Designing a nanobody against Maritimibacter CutA

A tryptophan on a beta strand marked one side of this site on CutA, a divalent cation tolerance protein from Maritimibacter. Several glutamates lay nearby, along with a loop carrying proline, tyrosine and aspartate. Every binding effect here was judged from predicted structures, so both structures and outcomes were computed, not measured.

Target: MTDAVEVQITYPDEAAAHGAAAMLVEARLIACGQVGRVTSVYTWEGAVEDEPEWLLTAKTLHAALPALAERVRASHPYDVPQITALPVAWSTPDYLAWIAESVDA

Starting nanobody: QVQLVESGGGLVQPGGSLRLSCAASGFTLSDYKVNWYRQVPGQGLEWVTSINTEGDTYYADSVKGRFTVSRDNPKSTVSLQMNSLKPEDTGVYYCMAIHRYHRHDIHWGQGTQVTVSS

Co-folded model of the target and the binder:
Amino acid sequence: MTDAVEVQITYPDEAAAHGAAAMLVEARLIACGQVGRVTSVYTWEGAVEDEPEWLLTAKTLHAALPALAERVRASHPYDVPQITALPVAWSTPDYLAWIAESVDA
Amino acid sequence: QVQLVESGGGLVQPGGSLRLSCAASGFTLSDYKVNWYRQVPGQGLEWVTSINTEGDTYYADSVKGRFTVSRDNPKSTVSLQMNSLKPEDTGVYYCMAIHRYHRHDIHWGQGTQVTVSS
Repeated sequence: MTDAVEVQITYPDEAAAHGAAAMLVEARLIACGQVGRVTSVYTWEGAVEDEPEWLLTAKTLHAALPALAERVRASHPYDVPQITALPVAWSTPDYLAWIAESVDA
Repeated sequence: QVQLVESGGGLVQPGGSLRLSCAASGFTLSDYKVNWYRQVPGQGLEWVTSINTEGDTYYADSVKGRFTVSRDNPKSTVSLQMNSLKPEDTGVYYCMAIHRYHRHDIHWGQGTQVTVSS
């Protein structure tokens, strides 16, 4: 296991996701973020719904998670946004080093 | 009919105060987070402040200490008290309500103009 994590955060529109990525990089809470369109499928009040969302996938350190989550929640349009972290089991040493030097933990 | 309506905008001198209101009808505001945005001419929307369903408040750095958001769920309103207003605060202010769990259940107000000018 590495000290790196991949954090997934969903947004209602592309501008919100891009703005969040820029803000988090500038704050040195993430090393980088990728933004992609996804379709979220879930049940609400007995019906299955399909909704477009924008997924921010960010590379950071486990130690940065409390500050990252606080910063994301402050300006996030959703009341209960997806903010989930996946451990990075392995990556190349140079990439892990770059993540570590990019993030203030 | 579902509506979210802002009010309380107007013209005020620098250093003055305004109180905006965001009133909901046709839905249960207590289940919704309310976000305030403002639009400055020639720019996109800027997030200003939020109050979530649990009553926690969040502020953009540019308004911290000057703006206070509060909610009155029995009256189905959210209020935005704006003090020490600056010309940079000029814009159209929008409230947006989003359901705590049903993320595409979103209501926007029509906006209220705030002008801070000598």

Nanobody numbering is sequential along this chain. All mutations were in the nanobody, and the residues they touched belong to CutA.

The first mutant combined lysine 33 to phenylalanine, tyrosine 101 to lysine and histidine 104 to glycine. Lys33, in CDR1, had hydrogen-bonded to the His76 and Tyr78 backbone. In CDR3, Tyr101 had rested on Trp44 and Val80, and His104 had bonded to Tyr42, Glu49 and Glu51. The result was a large predicted loss, with no reliable binding pose. Phenylalanine and glycine lack side-chain hydrogen bond donors, which may have contributed.

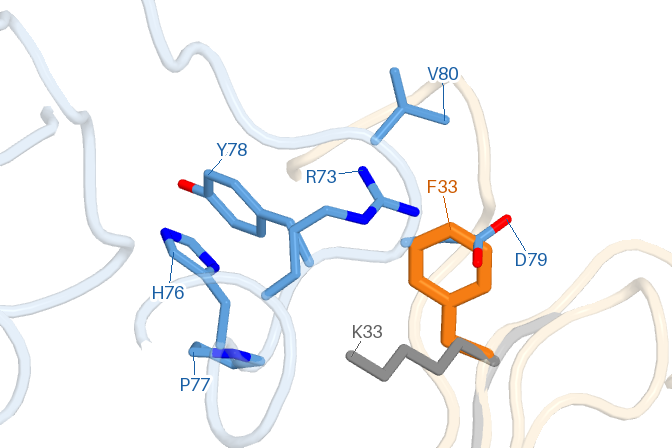
Lysine 33 to phenylalanine, laid onto the earlier pose near CutA's His76, Tyr78 and Asp79, with the old side chain gray, the new one orange and target residues blue. Only one of the repeated predictions is pictured each time, with dashes for its possible hydrogen bonds; the description keeps to bonds found in a majority of the models.

Next came threonine 53 to aspartate and tyrosine 58 to glutamine in CDR2, with arginine 100 to tyrosine in CDR3. Thr53 had hydrogen-bonded to Asp79, Arg100 had formed a salt bridge with it, and Tyr58 had touched Ala74. The predicted effect was strongly negative, and the complex could not be modelled with confidence. Removing a positive charge beside Asp79 while adding a negative one was a plausible cause.

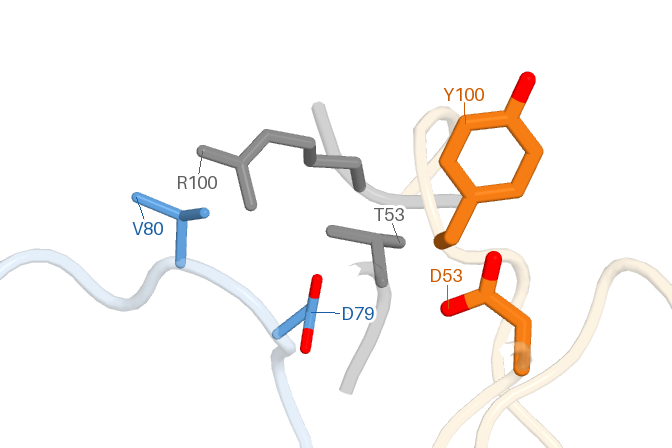
Arginine 100 to tyrosine and threonine 53 to aspartate, near CutA's Asp79 and Val80.

Asparagine 35 to aspartate, in CDR1, was paired with arginine 103 to leucine, in CDR3. Asn35 had hydrogen-bonded to the Pro77 backbone, while Arg103 had paired with Glu53 and leaned on Tyr78. The pair was predicted to impair binding severely, leaving no credible pose. A charged aspartate cannot donate a hydrogen bond to a backbone carbonyl, so it probably suited Pro77 poorly.

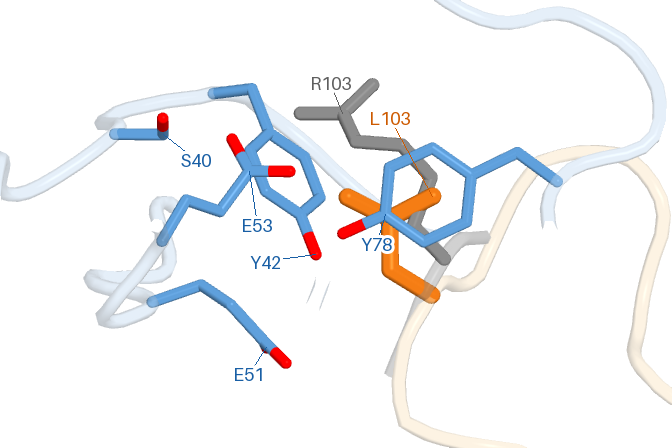
Arginine 103 to leucine, near CutA's Tyr42, Glu53 and Tyr78.

Threonine 53 to asparagine and histidine 104 to phenylalanine altered the hydrogen bond partners of Asp79 and of Tyr42, Glu49 and Glu51, respectively. This mutant was expected to be a weaker binder. Asn53 only grazed Asp79, and Phe104 lay against Tyr42 and the glutamates without bonding to them. The nanobody's His102 and Arg103 gained hydrogen bonds to Tyr42, but these apparently did not make up for the lost polar contacts.

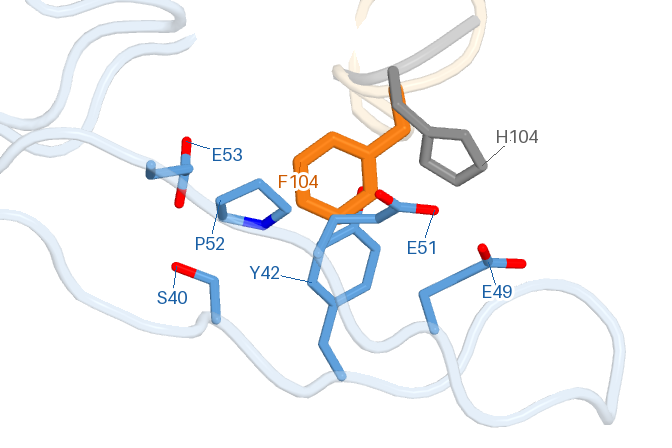
Histidine 104 to phenylalanine, among CutA's Tyr42, Glu49, Glu51 and Glu53.

Another mutant joined asparagine 35 to aspartate with threonine 53 to isoleucine, replacing side chains that had bonded to Pro77 and Asp79. It was computed to be highly unfavorable, and no dependable pose emerged. Both mutations removed a donor facing the same target loop, which may explain the loss.

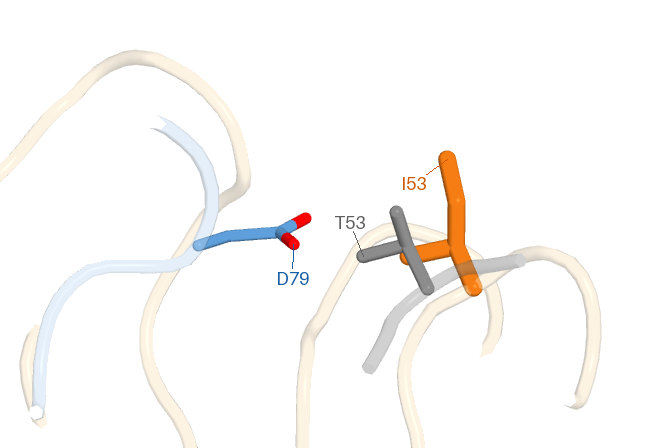
Threonine 53 to isoleucine, beside CutA's Asp79.

Tyrosine 101 to arginine and histidine 102 to arginine changed neighboring CDR3 rings. Both had contacted Trp44, and His102 had also hydrogen-bonded to it and to Glu49. A large loss was predicted, with the nanobody's placement uncertain. Extra positive charge was evidently not enough near this acidic patch, and losing the ring contacts may have mattered more.

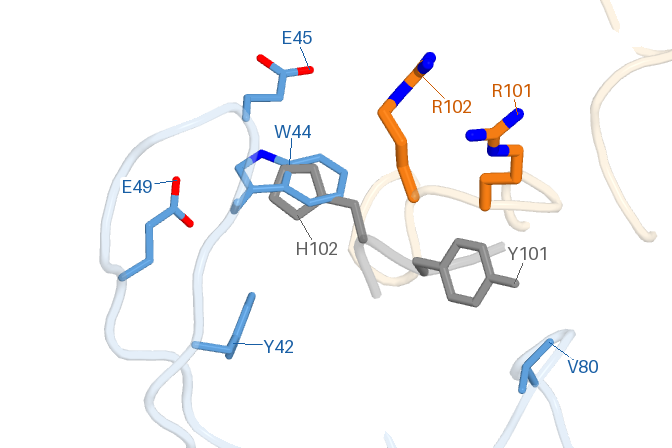
Histidine 102 to arginine and tyrosine 101 to arginine, near CutA's Tyr42, Trp44 and Glu49.

Isoleucine 98 to methionine, tyrosine 101 to glutamine and arginine 103 to isoleucine followed, all in CDR3. Ile98 and Arg103 had touched Tyr78, and Tyr101 had covered Trp44 and Val80. This combination was expected to be a much weaker binder. With no trustworthy pose, the contacts could not show which mutation was responsible.

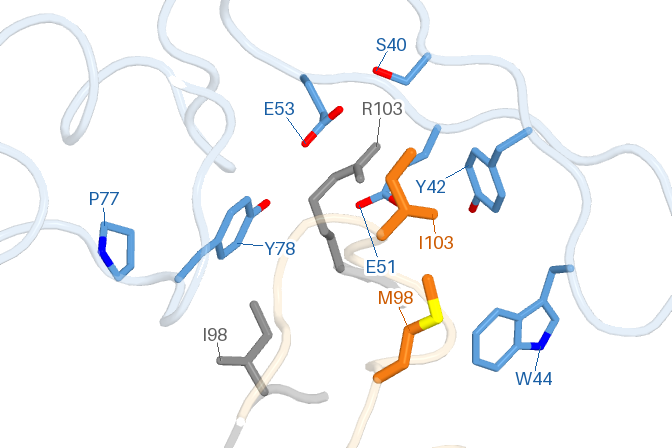
Arginine 103 to isoleucine and isoleucine 98 to methionine, near CutA's Glu53, Pro77 and Tyr78.

Asparagine 52 to alanine, in CDR2, came with arginine 103 to methionine. Asn52 had only brushed Arg73 and Asp79, whereas Arg103 had made the Glu53 salt bridge. Predicted binding was essentially unchanged, and the starting sequence remained the best design so far. Met103 lay against Tyr42, Glu53 and Tyr78, suggesting that a long, flexible side chain could do without the charge here.

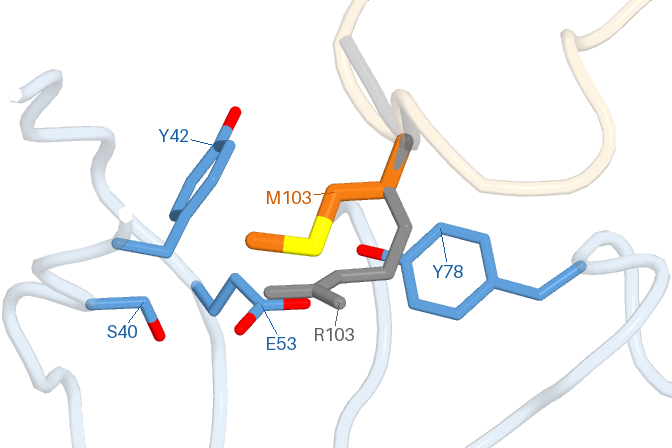
Arginine 103 to methionine, beside CutA's Tyr42, Glu53 and Tyr78.

Asparagine 52 to tyrosine, tyrosine 101 to asparagine and arginine 103 to serine changed the light touch on Arg73 and the contacts with Trp44, Val80, Glu53 and Tyr78. The predicted effect was heavily negative. Tyr52 gained a hydrogen bond to the Arg73 backbone, but Asn101 kept only Trp44 and Ser103 only Tyr78. The nanobody's Glu54 also came close to Asp79, so repulsion may have added to the cost of thinner CDR3 packing.

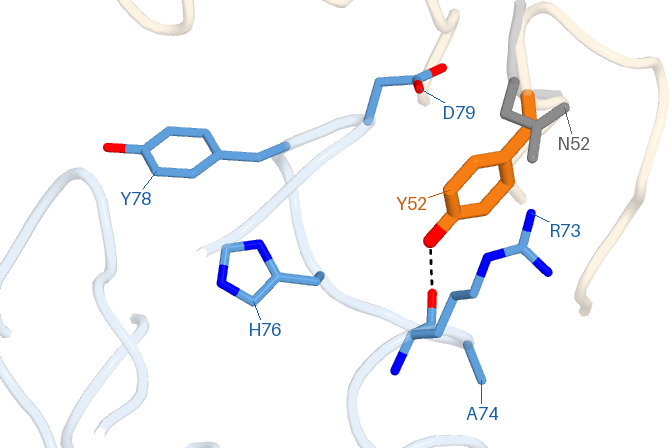
Asparagine 52 to tyrosine, near CutA's Arg73, Ala74 and Asp79.

Isoleucine 98 to methionine returned alongside arginine 100 to histidine and histidine 102 to isoleucine. The old residues had contacted Tyr78, Asp79 and the Trp44 region, respectively. The set was computed to be very unfavorable and gave no convincing pose. Giving up both the Asp79 salt bridge and the bonds from His102 was one possible reason.

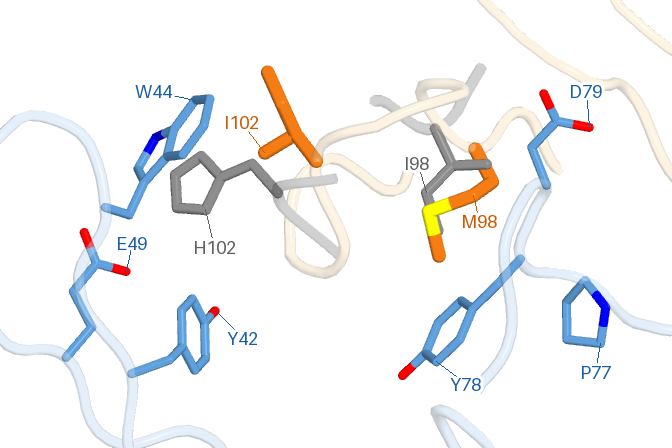
Histidine 102 to isoleucine and isoleucine 98 to methionine, near CutA's Trp44, Glu49 and Tyr78.

Tyrosine 58 to serine, arginine 100 to isoleucine and tyrosine 101 to phenylalanine altered residues that had touched Ala74, Asp79, Val80 and Trp44. Together they were predicted to impair binding greatly. Ser58 bonded to the Ala74 backbone, but Ile100 could not form the salt bridge, Phe101 hardly reached Trp44, and the nanobody's Thr53 left Asp79. New contacts with Ala15, Arg71 and Pro77 apparently did not compensate.

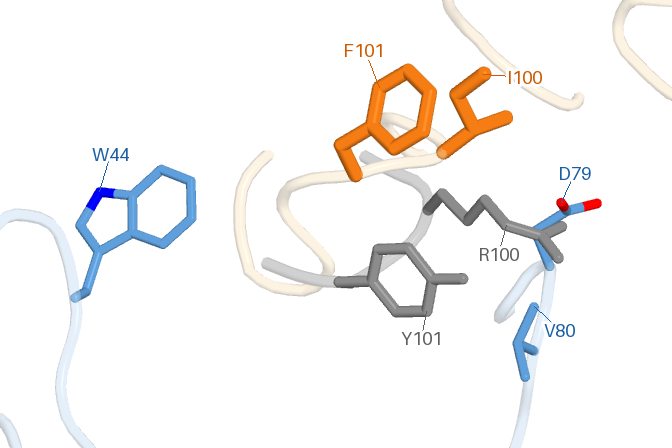
Arginine 100 to isoleucine and tyrosine 101 to phenylalanine, near CutA's Trp44, Asp79 and Val80.

Asparagine 35 to isoleucine was combined with histidine 102 to glutamate. Asn35 had bonded to the Pro77 backbone, and His102 to Trp44 and Glu49. This gave a predicted gain and became the best design so far. The pose shifted, loosening the hold on Asp79. The nanobody's Ile35 and Met96 now pressed on Pro77, its Leu45 met Ala15, and its Asp61 formed a salt bridge with Arg71. Glu102 touched Trp44 but sat near the like-charged Glu45. Nonpolar packing on the proline ring therefore seemed the likelier benefit, although neither mutation was tested alone.

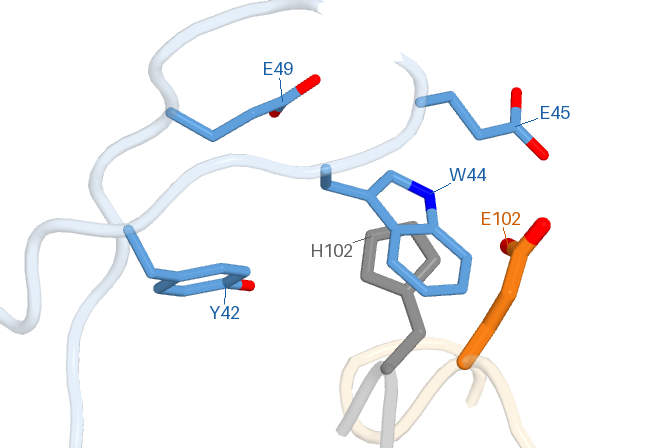
Histidine 102 to glutamate, near CutA's Trp44, Glu45 and Glu49.

On that new background came arginine 103 to glutamate and histidine 104 to isoleucine. Arg103 had touched Tyr78 and bonded to the Val80 backbone, and His104 had rested on Glu51. The predicted loss was large. Ile104 reached Pro12, Glu53 and Tyr78, but Glu103 ended up near Glu49, where the like charges probably repelled.

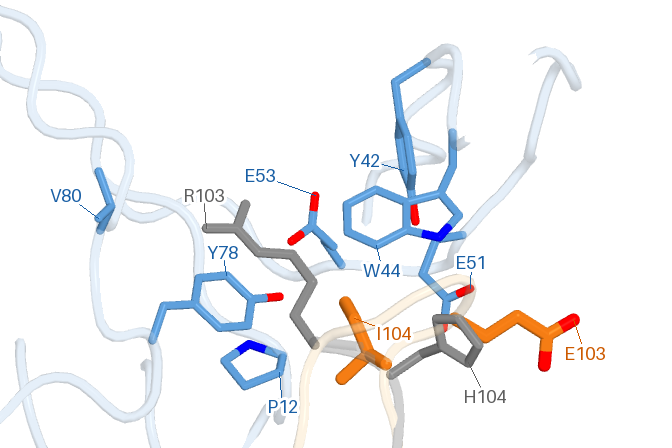
Histidine 104 to isoleucine and arginine 103 to glutamate, near CutA's Pro12, Glu51, Glu53 and Tyr78.

Isoleucine 35 to valine and tyrosine 101 to isoleucine trimmed the side chains touching Pro77 and Trp44. The mutant was expected to be a far weaker binder, and its pose was unreliable. Valine may have been too short to cover the proline, though the loss of the tyrosine could equally have been responsible.

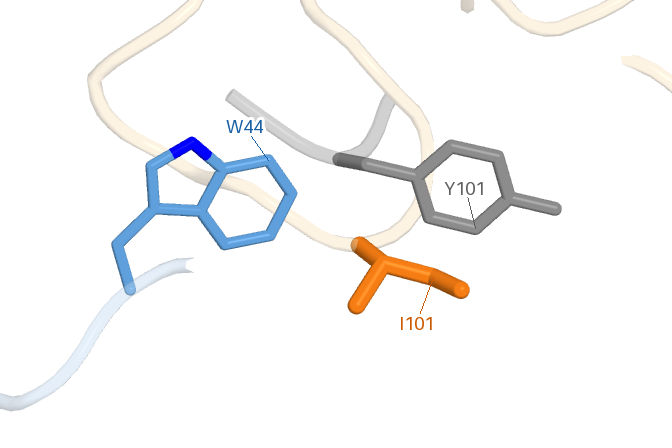
Tyrosine 101 to isoleucine, beside CutA's Trp44.

Isoleucine 35 to asparagine, tyrosine 58 to phenylalanine and histidine 104 to proline changed the contacts with Pro77, Ala74 and Glu51. The predicted effect was sharply negative, again without a credible pose. The reversion gave up a nonpolar partner for Pro77, and proline may have distorted the CDR3 backbone.

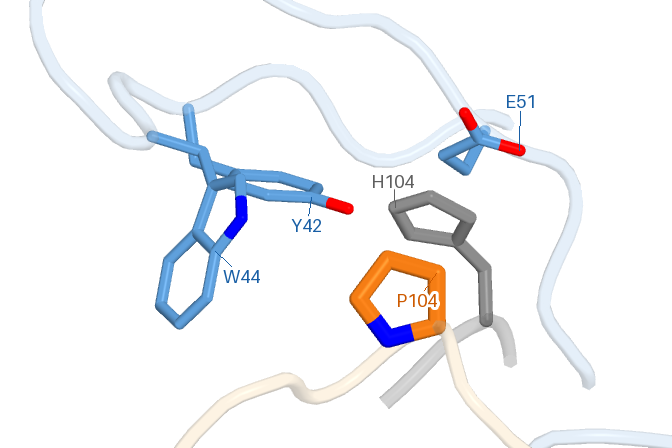
Histidine 104 to proline, near CutA's Tyr42, Trp44 and Glu51.

Tyrosine 58 to phenylalanine was then tried with glutamate 102 to arginine and, also in CDR3, isoleucine 106 to leucine. Tyr58 had touched Ala74, Glu102 had sat by Trp44 and Glu45, and Ile106 had rested on Pro12. These mutations were predicted to improve binding and were carried forward. Phe58 and Leu106 kept the same partners, Arg102 only skimmed Trp44, and the nanobody's framework Trp108 gained a hydrogen bond to Asp13. That bond and relief of the repulsion with Glu45 may both have helped. Arg102 had earlier accompanied a predicted loss, so its value probably depended on the surrounding sequence.

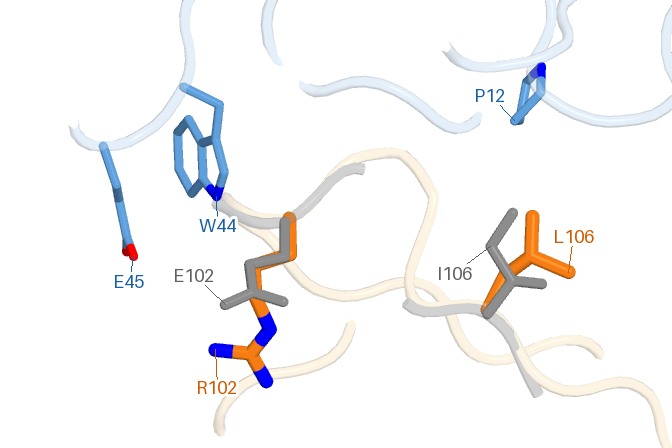
Glutamate 102 to arginine and isoleucine 106 to leucine, near CutA's Pro12, Trp44 and Glu45.

Tyrosine 101 to phenylalanine was paired with leucine 106 to arginine. By now Tyr101 made only glancing contact with Trp44, while Leu106 lay on Pro12. The pair was computed to be strongly unfavorable. Phe101 settled on Trp44 and Val80, and some original Asp79 contacts returned, but Arg106 scarcely reached Pro12. The nanobody's Leu45, Met96 and Ile98 lost their packing on Ala15, Pro77 and Pro12, respectively, suggesting that this nonpolar surface was worth more than the contacts regained.

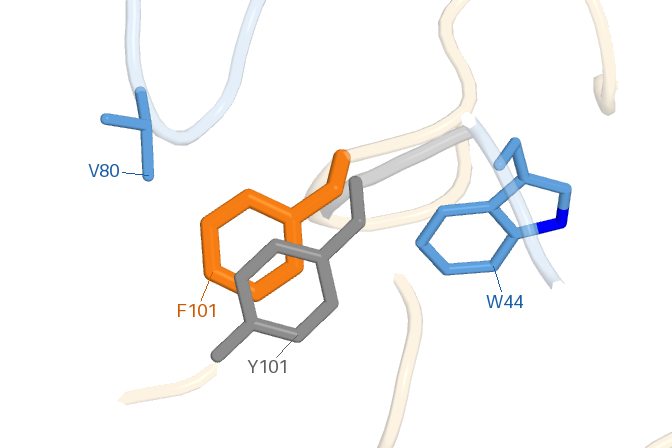
Tyrosine 101 to phenylalanine near CutA's Trp44 and Val80, with the old binder laid onto the new pose.

The best design overall carried asparagine 35 to isoleucine, tyrosine 58 to phenylalanine, histidine 102 to arginine and isoleucine 106 to leucine. It had a confidently modelled interface and was expected to be a stronger binder than the start.

Final nanobody: QVQLVESGGGLVQPGGSLRLSCAASGFTLSDYKVIWYRQVPGQGLEWVTSINTEGDTFYADSVKGRFTVSRDNPKSTVSLQMNSLKPEDTGVYYCMAIHRYRRHDLHWGQGTQVTVSS

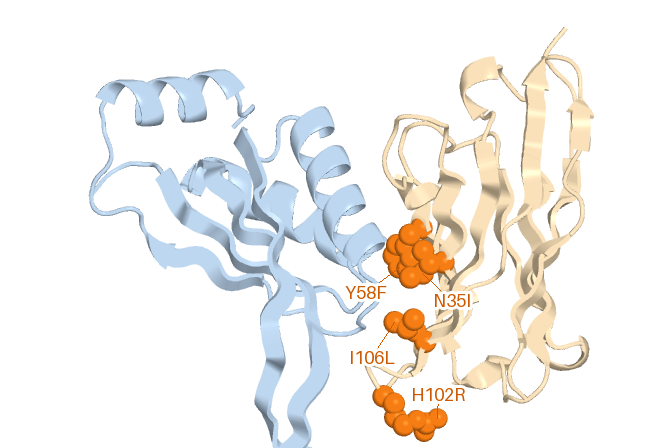
The final complex, with CutA pale blue, the nanobody pale orange and side chains that differ from the start as orange spheres.

For this target, the predictions favored nonpolar cover over Pro12, Pro77 and Tyr78, supplied by the nanobody's Ile35, Met96, Ile98 and Leu106. They also favored aromatic rings at nanobody positions 47 and 58 against Ala74, and Leu45 against Ala15. The favored polar links ran from the nanobody's Lys33 to the His76 backbone, Asp61 to Arg71 and Trp108 to Asp13. A long side chain at 103 suited Tyr78, and histidine at 104 suited the glutamates.

The predictions argued against aspartate at 35, glutamate at 103 and arginine at 106. Every mutant that replaced Thr53, Arg100 or Tyr101 also had a predicted loss, although the final contacts did not explain why those residues should matter. Since mutations always came in groups, these preferences are best supported as combinations.